The target is 2,5-diamino-6-ribosylamino-4(3H)-pyrimidinone 5'-phosphate reductase from Euryarchaeota.

Target sequence: MLPDVILHTAMSVDGRITNFPADLGLYYGLAAQWNPDAILFGSETVLAAVRENPALEVPPEHEELFTPPPGTKEDPRPLLVIADSRGRVRCWDAIRKWPYMRDVLACCSAATPADYLGYLKERRIGTIVAGDDRIDMRAALEALNRQYGVKVLRVDSGGTLNSVLLHAGVVTEVSVLIHPVIAGGKADPTMSDPLKAGIMDLQVPLLLQSAEVVGDGIVWARYRVQGRKEA

Starting nanobody, numbered sequentially along the chain: QVQLVESGGGSVQAGGSLRLSCAASGVSDSPYFMGWFRQAPGKQREFVAAIFWVGSNTYYADSVKGRFTITRDNAKNTMYLQMDSLKPEDTAVYYCNAMIITRPLIPDNYWGQGTQVTVSS

Modelled complex:
């Protein structure tokens, strides 16, 4: 069974996800309302954060006390899941100690380097391996539901992973925070970047569920994805 | 900029109650996640309870489930910990924690100075 999958994105009026001052307080505050069982990140999002703060690859002193026991079904905190088929994310020791989540997981493919899988195993990081050259995101999501009881998953990623999920037909809802700014610029990223994902053509029909003004001139629009389910 | 001020600590006999408060200031929006941690003498700091600032999700360490209740007042940016049926094992310095996520996976993590809770037999 597939979990519900929510894409949640802050964007400009012209559809850019960078190059404007996003209201991150509103973004994350609204994101918490889904009460997700897991939050899925793409590896590029994590690597960008490490480039801005290399201390993320140095674990905080005495932080191991903040990691709750894994696997308790009475712990309602979300899992933090990172999709990393190339095996590039190395900040696991730091992020596993964050108190707002109950555990961290990696999603990888059969092509993920064996030394990276060994690195994860040594740290006892739970790993889902699905697909051959690239992660089979449908299989990975089904494994998250079956093995970890994930029913609601929120995606916090850029356009590449969003396009892979949309193309696979696994997305339930698209949530956008449209900021009152034109952020245009050369090659600025958008919430869906199918060409970077190797997808030649992507068109996904949506049904509006709600639209409201939130904050100063920000429109929060929520759409259900048509044609998702049971595929 | 962000400051966390704990209050409500003190001494109480076993079976008694205390209520801790943590007021957050210097935050333009509400924190995303706030929690209580404690450190007994000679021990490492351990998780006690936490709350998401939006929604109703609360988390409790097994050792305090059913005895402690975490709540929030969003208008005052204040988190509370009601501690009932206190045991000598609950004796520790209690620290307020706030996590504010301003960028993906770059948490701003803030700690209070701590408030002493002493439970005598």
């Amino acid at each position: 069974m597939l979990p519900d999958v929510i894409l949640h994105t802050a964007m400009s009026v012209d559809g850019r996800i960078t190059n404007f001052p996003a209201d991150l307080g509103l973004y994350y505050g609204l994101a918490a309302q889904w009460n997700p069982d897991a939050i899925l990140f793409g590896s590029e999002t994590v690597l960008a954060a490490v480039r801005e703060n290399p201390a993320l690859e140095v674990p905080p002193e005495h932080e191991e006390l903040f990691t709750p026991p894994p696997g308790t079904k009475e712990d309602p905190r979300p899992l933090l899941v990172i999709a990393d088929s190339r095996g590039r994310v190395r900040c696991w020791d730091a992020i596993r100690k964050w108190p707002y989540m109950r555990d961290v997981l990696a999603c990888c493919s059969a092509a993920t380097p064996a030394d990276y899988l060994g690195y994860l195993k040594e740290r006892r990081i739970g790993t889902i391996v699905a697909g051959d050259d690239r992660i089979d995101m449908r299989a990975a999501l089904e494994a998250l539901n079956r093995q970890y009881g994930v029913k609601v998953l929120r995606v916090d990623s850029g356009g590449t992973l969003n396009s892979v999920l949309l193309h696979a037909g696994v997305v339930t809802e698209v949530s956008v925070l449209i900021h009152p700014v034109i952020a245009g610029g050369k090659a600025d990223p958008t919430m869906s970047d199918p060409l970077k994902a190797g997808i030649m053509d992507l068109q996904v029909p949506l049904l509006l569920q709600s639209a409201e003004v939130v904050g100063d001139g920000i429109v929060w629009a929520r759409y259900r994805v048509q044609g998702r389910k049971e595929a | 900029q962000v400051q966390l001020v704990e209050s409500g600590g003190g001494s109480v006999q076993a079976g008694g109650s205390l209520r801790l408060s943590c007021a957050a200031s210097g935050v333009s929006d509400s924190p995303y996640f706030m929690g209580w941690f404690r450190q007994a003498p000679g021990k490492q700091r351990e998780f006690v309870a936490a709350i998401f600032w939006v929604g109703s999700n609360t988390y409790y360490a097994d050792s305090v489930k059913g005895r402690f209740t975490i709540t929030r007042d969003n208008a005052k940016n204040t988190m509370y910990l009601q501690m009932d049926s206190l045991k000598p094992e609950d004796t520790a310095v209690y620290y307020c924690n706030a996590m504010i996520i301003t960028r993906p996976l770059i948490p701003d993590n803030y700690w209070g100075q701590g408030t002493q809770v002493t439970v005598s037999s």

All structures and binding outcomes here are predictions from modeled complexes, and none is measured.

## Variant 1: N57D

The first mutation, N57D, replaces an amide with a negative charge in the binder's CDR2. The starting nanobody cannot be placed reliably on the target, so N57 has no known partner.

Predicted binding is weaker. The variant's placement is just as uncertain, leaving no contacts to explain the result. The starting design remains the parent sequence, the best so far and the basis for the next variant.

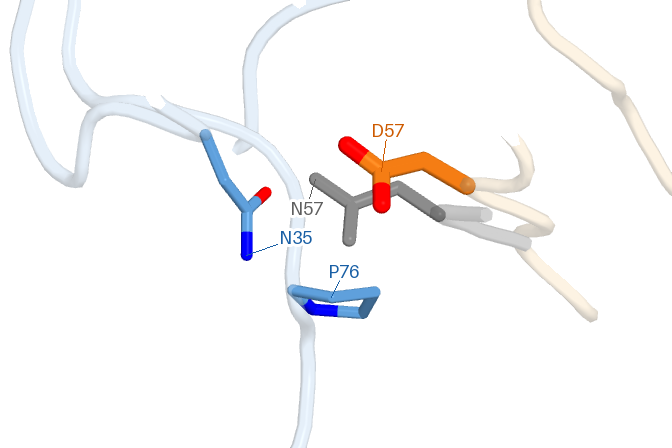
Binder mutation N57D with target N35 and P76, showing the old side chain in gray, the new one in orange and target residues in blue. Each close-up shows one of several predicted models, with close polar atoms joined by dashes; only those that persist from model to model count as bonds in the text.

## Variant 2: Y32V

Y32V exchanges a large aromatic residue in CDR1 for a small branched one. With the parent's position unresolved, no contacts can be assigned to Y32.

This variant is predicted to bind much better. The nanobody now takes up a well-defined position, with V32 against Y28 on a target helix. Valine plausibly offers a nonpolar surface that fits where tyrosine is too bulky. Y32V enters the parent sequence.

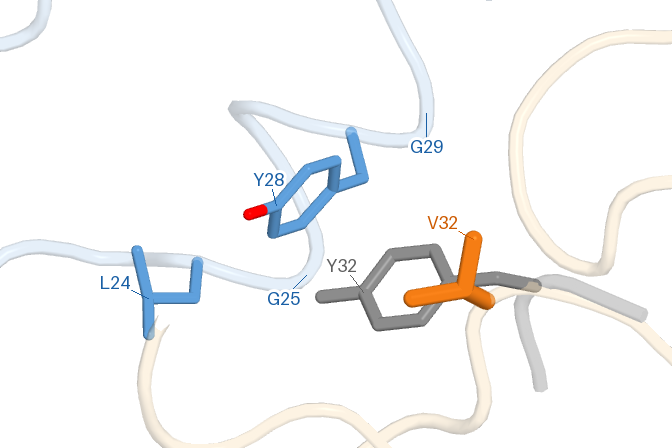
Binder mutation Y32V with target L24, G25, Y28 and G29.

## Variant 3: M99V

In CDR3, binder M99 lies against Y100, a loop residue of the target. M99V shortens this side chain and branches it close to the backbone.

The result is a much poorer predicted binder, and the complex loses its defined arrangement. Valine may lack the reach to cover the target's ring, or its branching may distort the base of CDR3. The parent keeps M99.

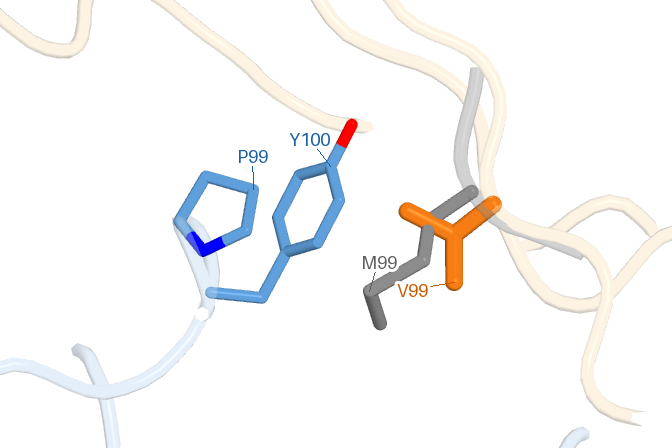
Binder mutation M99V with target P99 and Y100.

## Variant 4: R103F

Binder R103, in CDR3, rests against the target's helical E52 and forms a salt bridge with it. R103F substitutes an uncharged ring.

Predicted binding is about the same. F103 cannot form the salt bridge, but it contacts both A49 and E52 on the target, so added packing may offset the lost charge pair. The mutation is not carried forward.

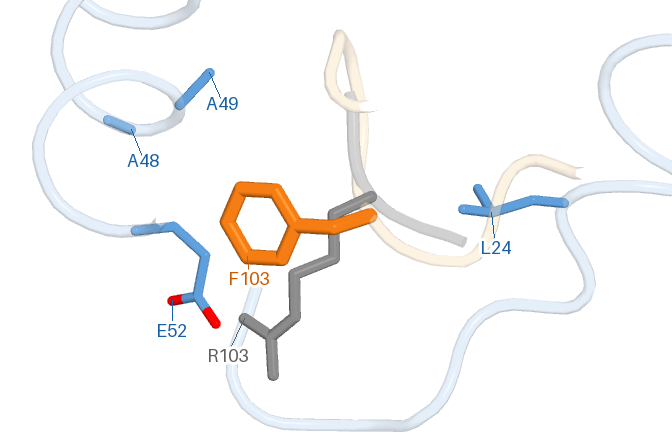
Binder mutation R103F with target L24, A48, A49 and E52.

## Variant 5: S30A

S30A removes a hydroxyl from the binder's CDR1, at a residue with no consistent partner on the target.

The variant is predicted to bind about as well as its parent. A30 also stays out of the interface, which suggests that this small change has little to act on. S30 is retained.

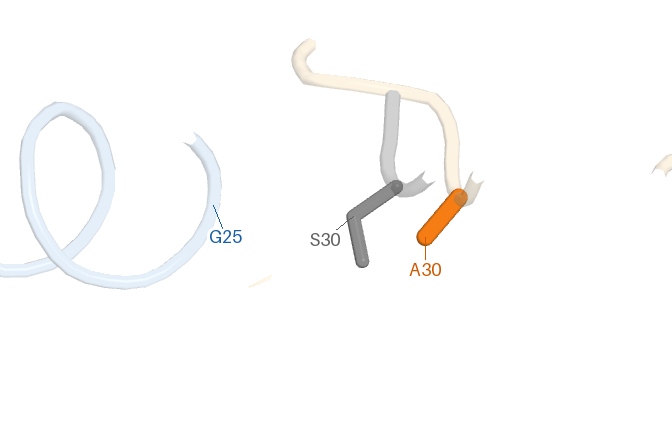
Binder mutation S30A with target G25.

## Variant 6: L105G

Binder L105, in CDR3, sits among target F41, V46 and W98, a hydrophobic patch assembled from a strand, a helix and a loop. L105G removes the side chain entirely.

Predicted binding is weaker. G105 makes no lasting contact with the target. The likely cost is the loss of buried nonpolar surface, perhaps compounded by a more flexible loop. Leucine stays.

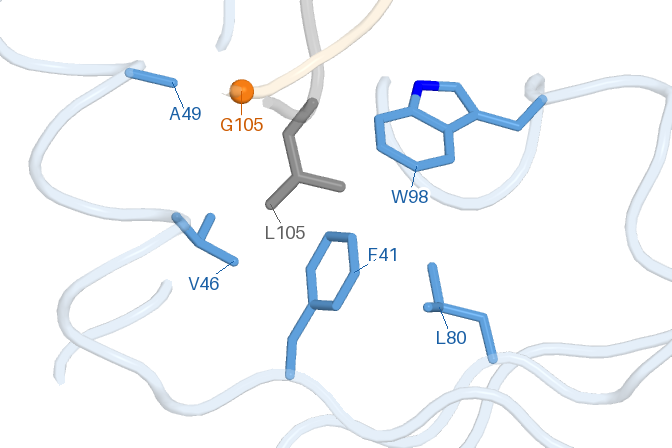
Binder mutation L105G with target F41, V46, A49, L80 and W98.

## Variant 7: I101T and N109D

Two CDR3 mutations arrive together. I101T makes the residue lying against target Y28 smaller and more polar, while N109D adds a charge to the residue against target P99.

The pair is predicted to bind worse. T101 only grazes target L24, D109 only grazes P99, and binder L105 loses target W98. New contacts, from binder F33 to target Y28, V54 to L26 and I106 to L56, evidently do not compensate. Either mutation could be responsible, since both increase polarity beside nonpolar surfaces. Neither is kept.

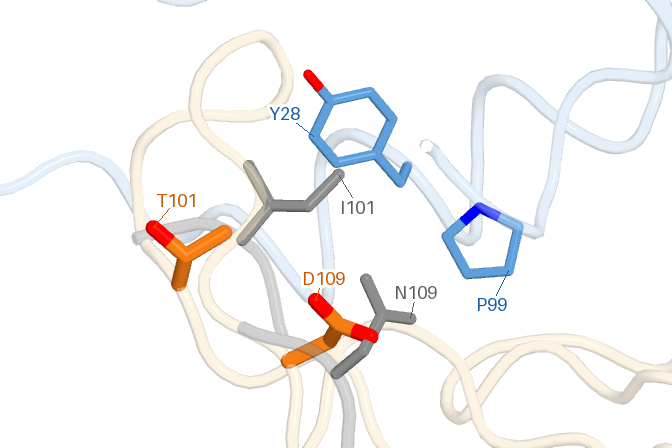
Binder mutations I101T and N109D with target Y28 and P99.

## Variant 8: F33H

In CDR1, binder F33 contacts target Y100. F33H preserves a ring but makes it smaller and more polar.

This is a poorer predicted binder. H33 still meets Y100, and binder P31 and W53 now reach target G25, but binder V32 loses its contact with target Y28. Histidine may suit this spot less well than a nonpolar residue and unsettle its neighbor in the loop. The parent is unchanged.

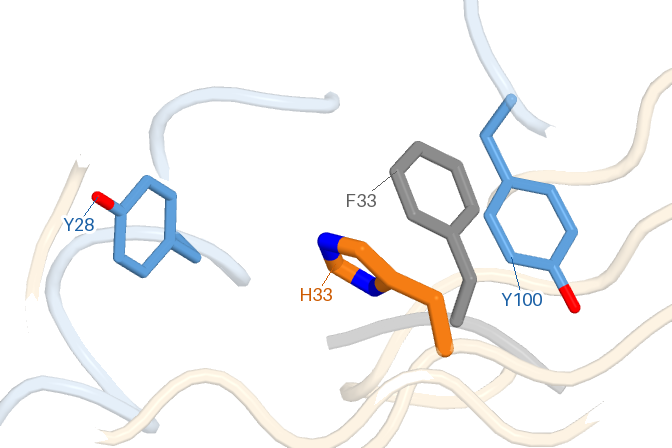
Binder mutation F33H with target Y28 and Y100.

## Variant 9: L105D

L105D returns to the binder leucine that contacts target F41, V46 and W98, this time substituting a short acidic side chain.

The variant is predicted to bind worse. D105 merely brushes target L24, Y28 and F41, while neighboring binder I106 picks up W98. A carboxylate is costly to bury without a polar partner. Together with L105G, this suggests that the patch needs a substantial hydrophobic side chain, and L105 remains.

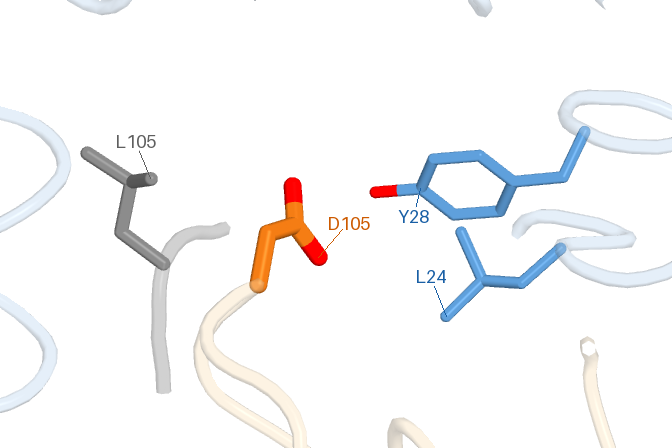
Binder mutation L105D with target L24 and Y28, the old binder laid onto the new pose.

## Variant 10: T102Y

Binder T102, in CDR3, makes only glancing contact with target L24. T102Y introduces a much larger side chain.

Predicted binding is essentially unchanged. Y102 engages L24 just as lightly, so the ring probably finds little surface to cover. The parent keeps threonine.

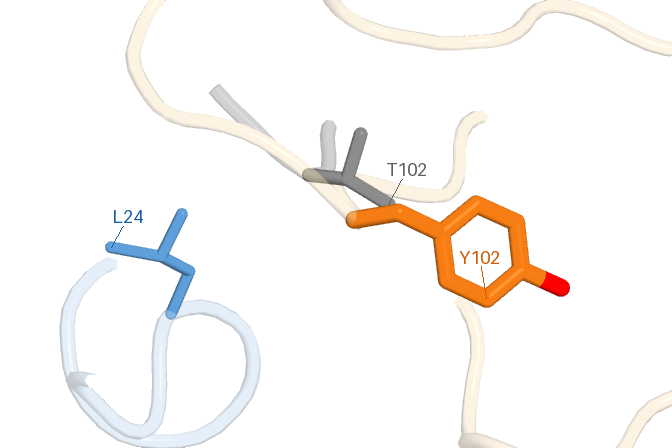
Binder mutation T102Y with target L24.

## Variant 11: N109G

N109G strips away the CDR3 side chain that rests on target P99.

Weaker binding is predicted. G109 has no regular contact with the target, and binder L105 loses target F41. That second loss suggests that asparagine helps hold CDR3 in shape as well as covering the proline. The mutation is dropped.

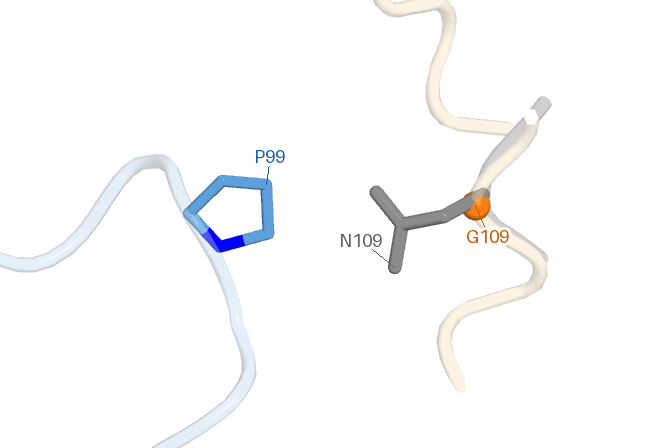
Binder mutation N109G with target P99.

## Variant 12: F52Y, M99E and T102R

F52Y adds a hydroxyl to the CDR2 ring that contacts target A32. In CDR3, M99E makes the residue against target Y100 acidic, and T102R puts a positive charge on the residue skimming target L24.

The combination is a better predicted binder. Each new residue keeps its predecessor's partner, so the contacts do not explain the gain, and no single mutation can be credited. Glutamate, like methionine and unlike valine, is long and unbranched near the backbone, which may be why position 99 accepts it. All three mutations join the parent sequence.

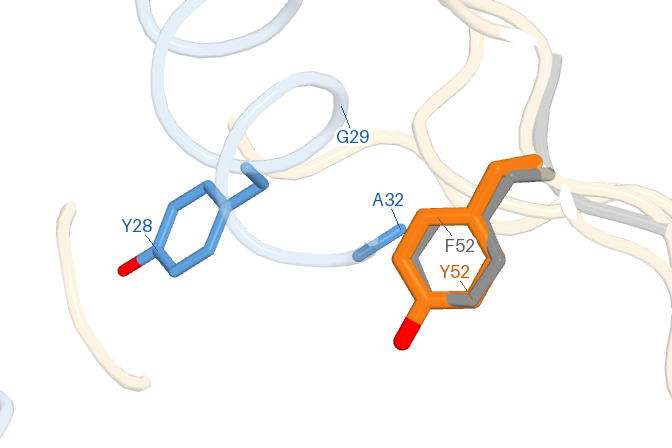
Binder mutation F52Y with target Y28, G29 and A32.

## Variant 13: I106Y

Binder I106, in CDR3, leans on the target's helical A49. I106Y supplies a longer, aromatic side chain with a hydroxyl.

The prediction shows no clear change in binding. Y106 contacts target E52 and N53 and hydrogen bonds to their backbone, but leaves A49. Hydrogen bonds that replace bonds to water often bring little net gain, and here they may only balance the lost packing. I106 stays.

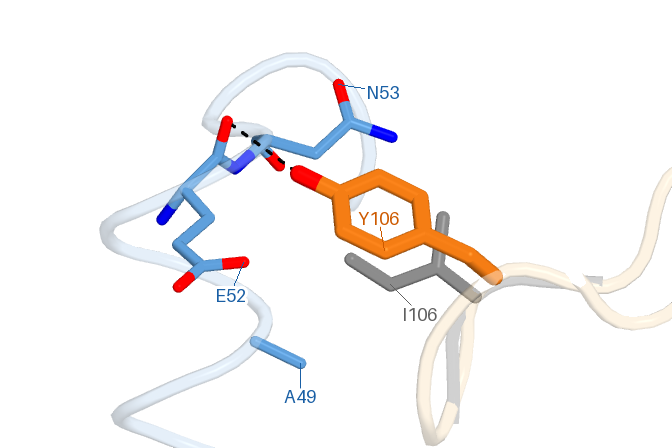
Binder mutation I106Y with target A49, E52 and N53.

## Variant 14: F33L

F33L replaces the CDR1 ring against target Y100 with a smaller side chain that is still hydrophobic.

Predicted binding is stronger. L33 keeps the Y100 contact, and the gain comes despite the loss of a hydrogen bond from binder Y59 to target N35. Read alongside F33H, this suggests that nonpolar character matters more here than a ring, with leucine perhaps fitting more comfortably. F33L is carried forward.

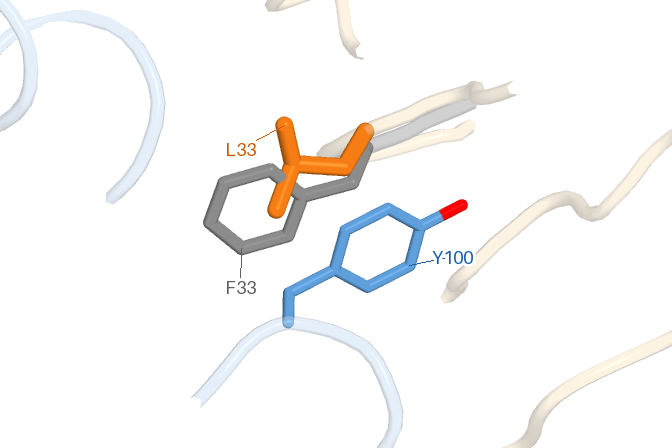
Binder mutation F33L with target Y100.

## Variant 15: N109R

N109R puts a long, positively charged side chain in place of the binder asparagine that contacts target P99.

The variant is predicted to bind much worse. The nanobody shifts, bringing R109 and framework F37 against target L65, framework F47 against target F66, and Y52 against target G29. Binder F37 leaves target P99, L33 leaves target Y100, and the backbone hydrogen bond from binder G35 to Y100 disappears. Arginine is probably too large for the original arrangement. With glycine also unfavorable, a modest neutral side chain seems to suit this position, and N109 is retained.

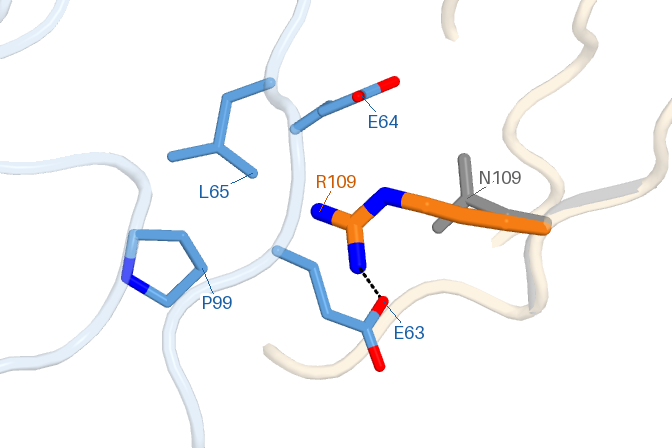
Binder mutation N109R with target E63, E64, L65 and P99, the old binder laid onto the new pose.

## Variant 16: W53V and N57V

W53V and N57V place two valines in CDR2. Binder W53 has no persistent target contact, whereas N57 touches target A32 and hydrogen bonds to its backbone.

Together they give stronger predicted binding. V53 remains clear of the target, V57 contacts A32 without the hydrogen bond, and binder Y52 gains target G29. A less bulky, nonpolar loop may settle closer to the small residues of this helix, although the two mutations' effects cannot be separated. Both enter the parent sequence.

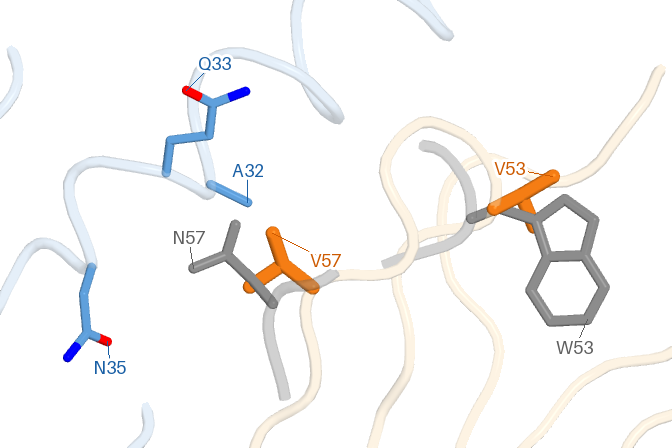
Binder mutations N57V and W53V with target A32, Q33 and N35.

## Variant 17: G35D

Binder G35, in CDR1, hydrogen bonds through its backbone to target Y100. G35D adds an acidic side chain where there was none.

Predicted binding is much weaker. D35 makes only faint contact with target P99, the hydrogen bond is gone, and binder F37, F47 and A50 all lose Y100. Binder F37 instead gains target R77, and V57 gains target Q33. Glycine probably leaves room for the tyrosine, which aspartate crowds out. The parent keeps G35.

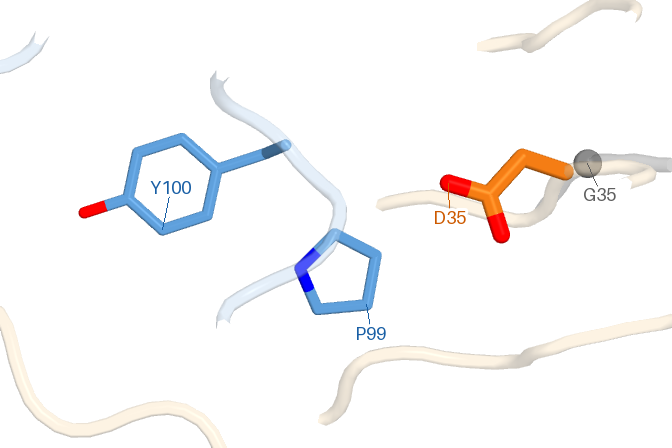
Binder mutation G35D with target P99 and Y100.

## What the target asks of a binder

The best design overall is variant 16, carrying Y32V, F33L, F52Y, W53V, N57V, M99E and T102R. It has a confidently modeled interface and is predicted to bind much better than the starting nanobody.

Final sequence: QVQLVESGGGSVQAGGSLRLSCAASGVSDSPVLMGWFRQAPGKQREFVAAIYVVGSVTYYADSVKGRFTITRDNAKNTMYLQMDSLKPEDTAVYYCNAEIIRRPLIPDNYWGQGTQVTVSS

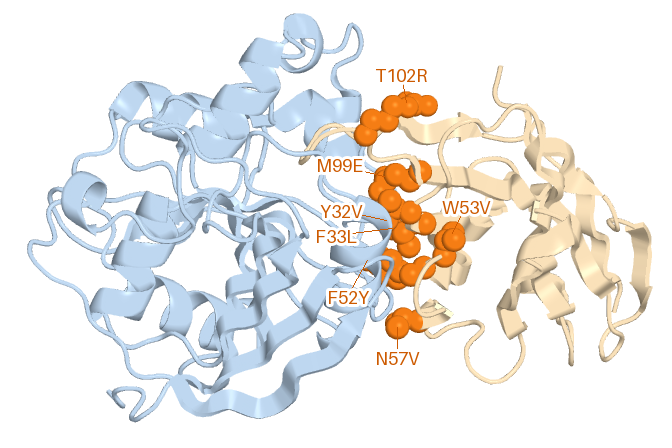
The whole final complex, with the target in pale blue, the binder in pale orange and side chains that differ from the start as orange spheres.

The predictions favor a binder that encloses target Y100. Binder L33, F37, F47, A50, N97 and E99 surround it, with hydrogen bonds from N97 and the G35 backbone. Glycine is favored at binder position 35, an aliphatic side chain at 33 and a long one at 99. Next door, target P99 meets binder F37, W111 and N109, where the compact, neutral asparagine fares best of the residues tried.

Along the target helix bearing Y28, G29 and A32, the models favor mostly nonpolar packing from binder V32, Y52, V57 and I101, with valine at 32 giving the largest predicted gain. The patch around target F41, V46 and W98 calls for a hydrophobic residue such as binder L105. Binder positions 30, 102, 103 and 106 tolerate the substitutions tried, and trading a salt bridge for packing, or packing for hydrogen bonds, brings no predicted advantage there.

The changes to avoid in the binder are a return to tyrosine at 32, a polar ring at 33, valine at 99, and glycine or charge at 105. Removing or greatly enlarging the side chain at 109 is also disfavored, as is filling the space that G35 leaves for target Y100.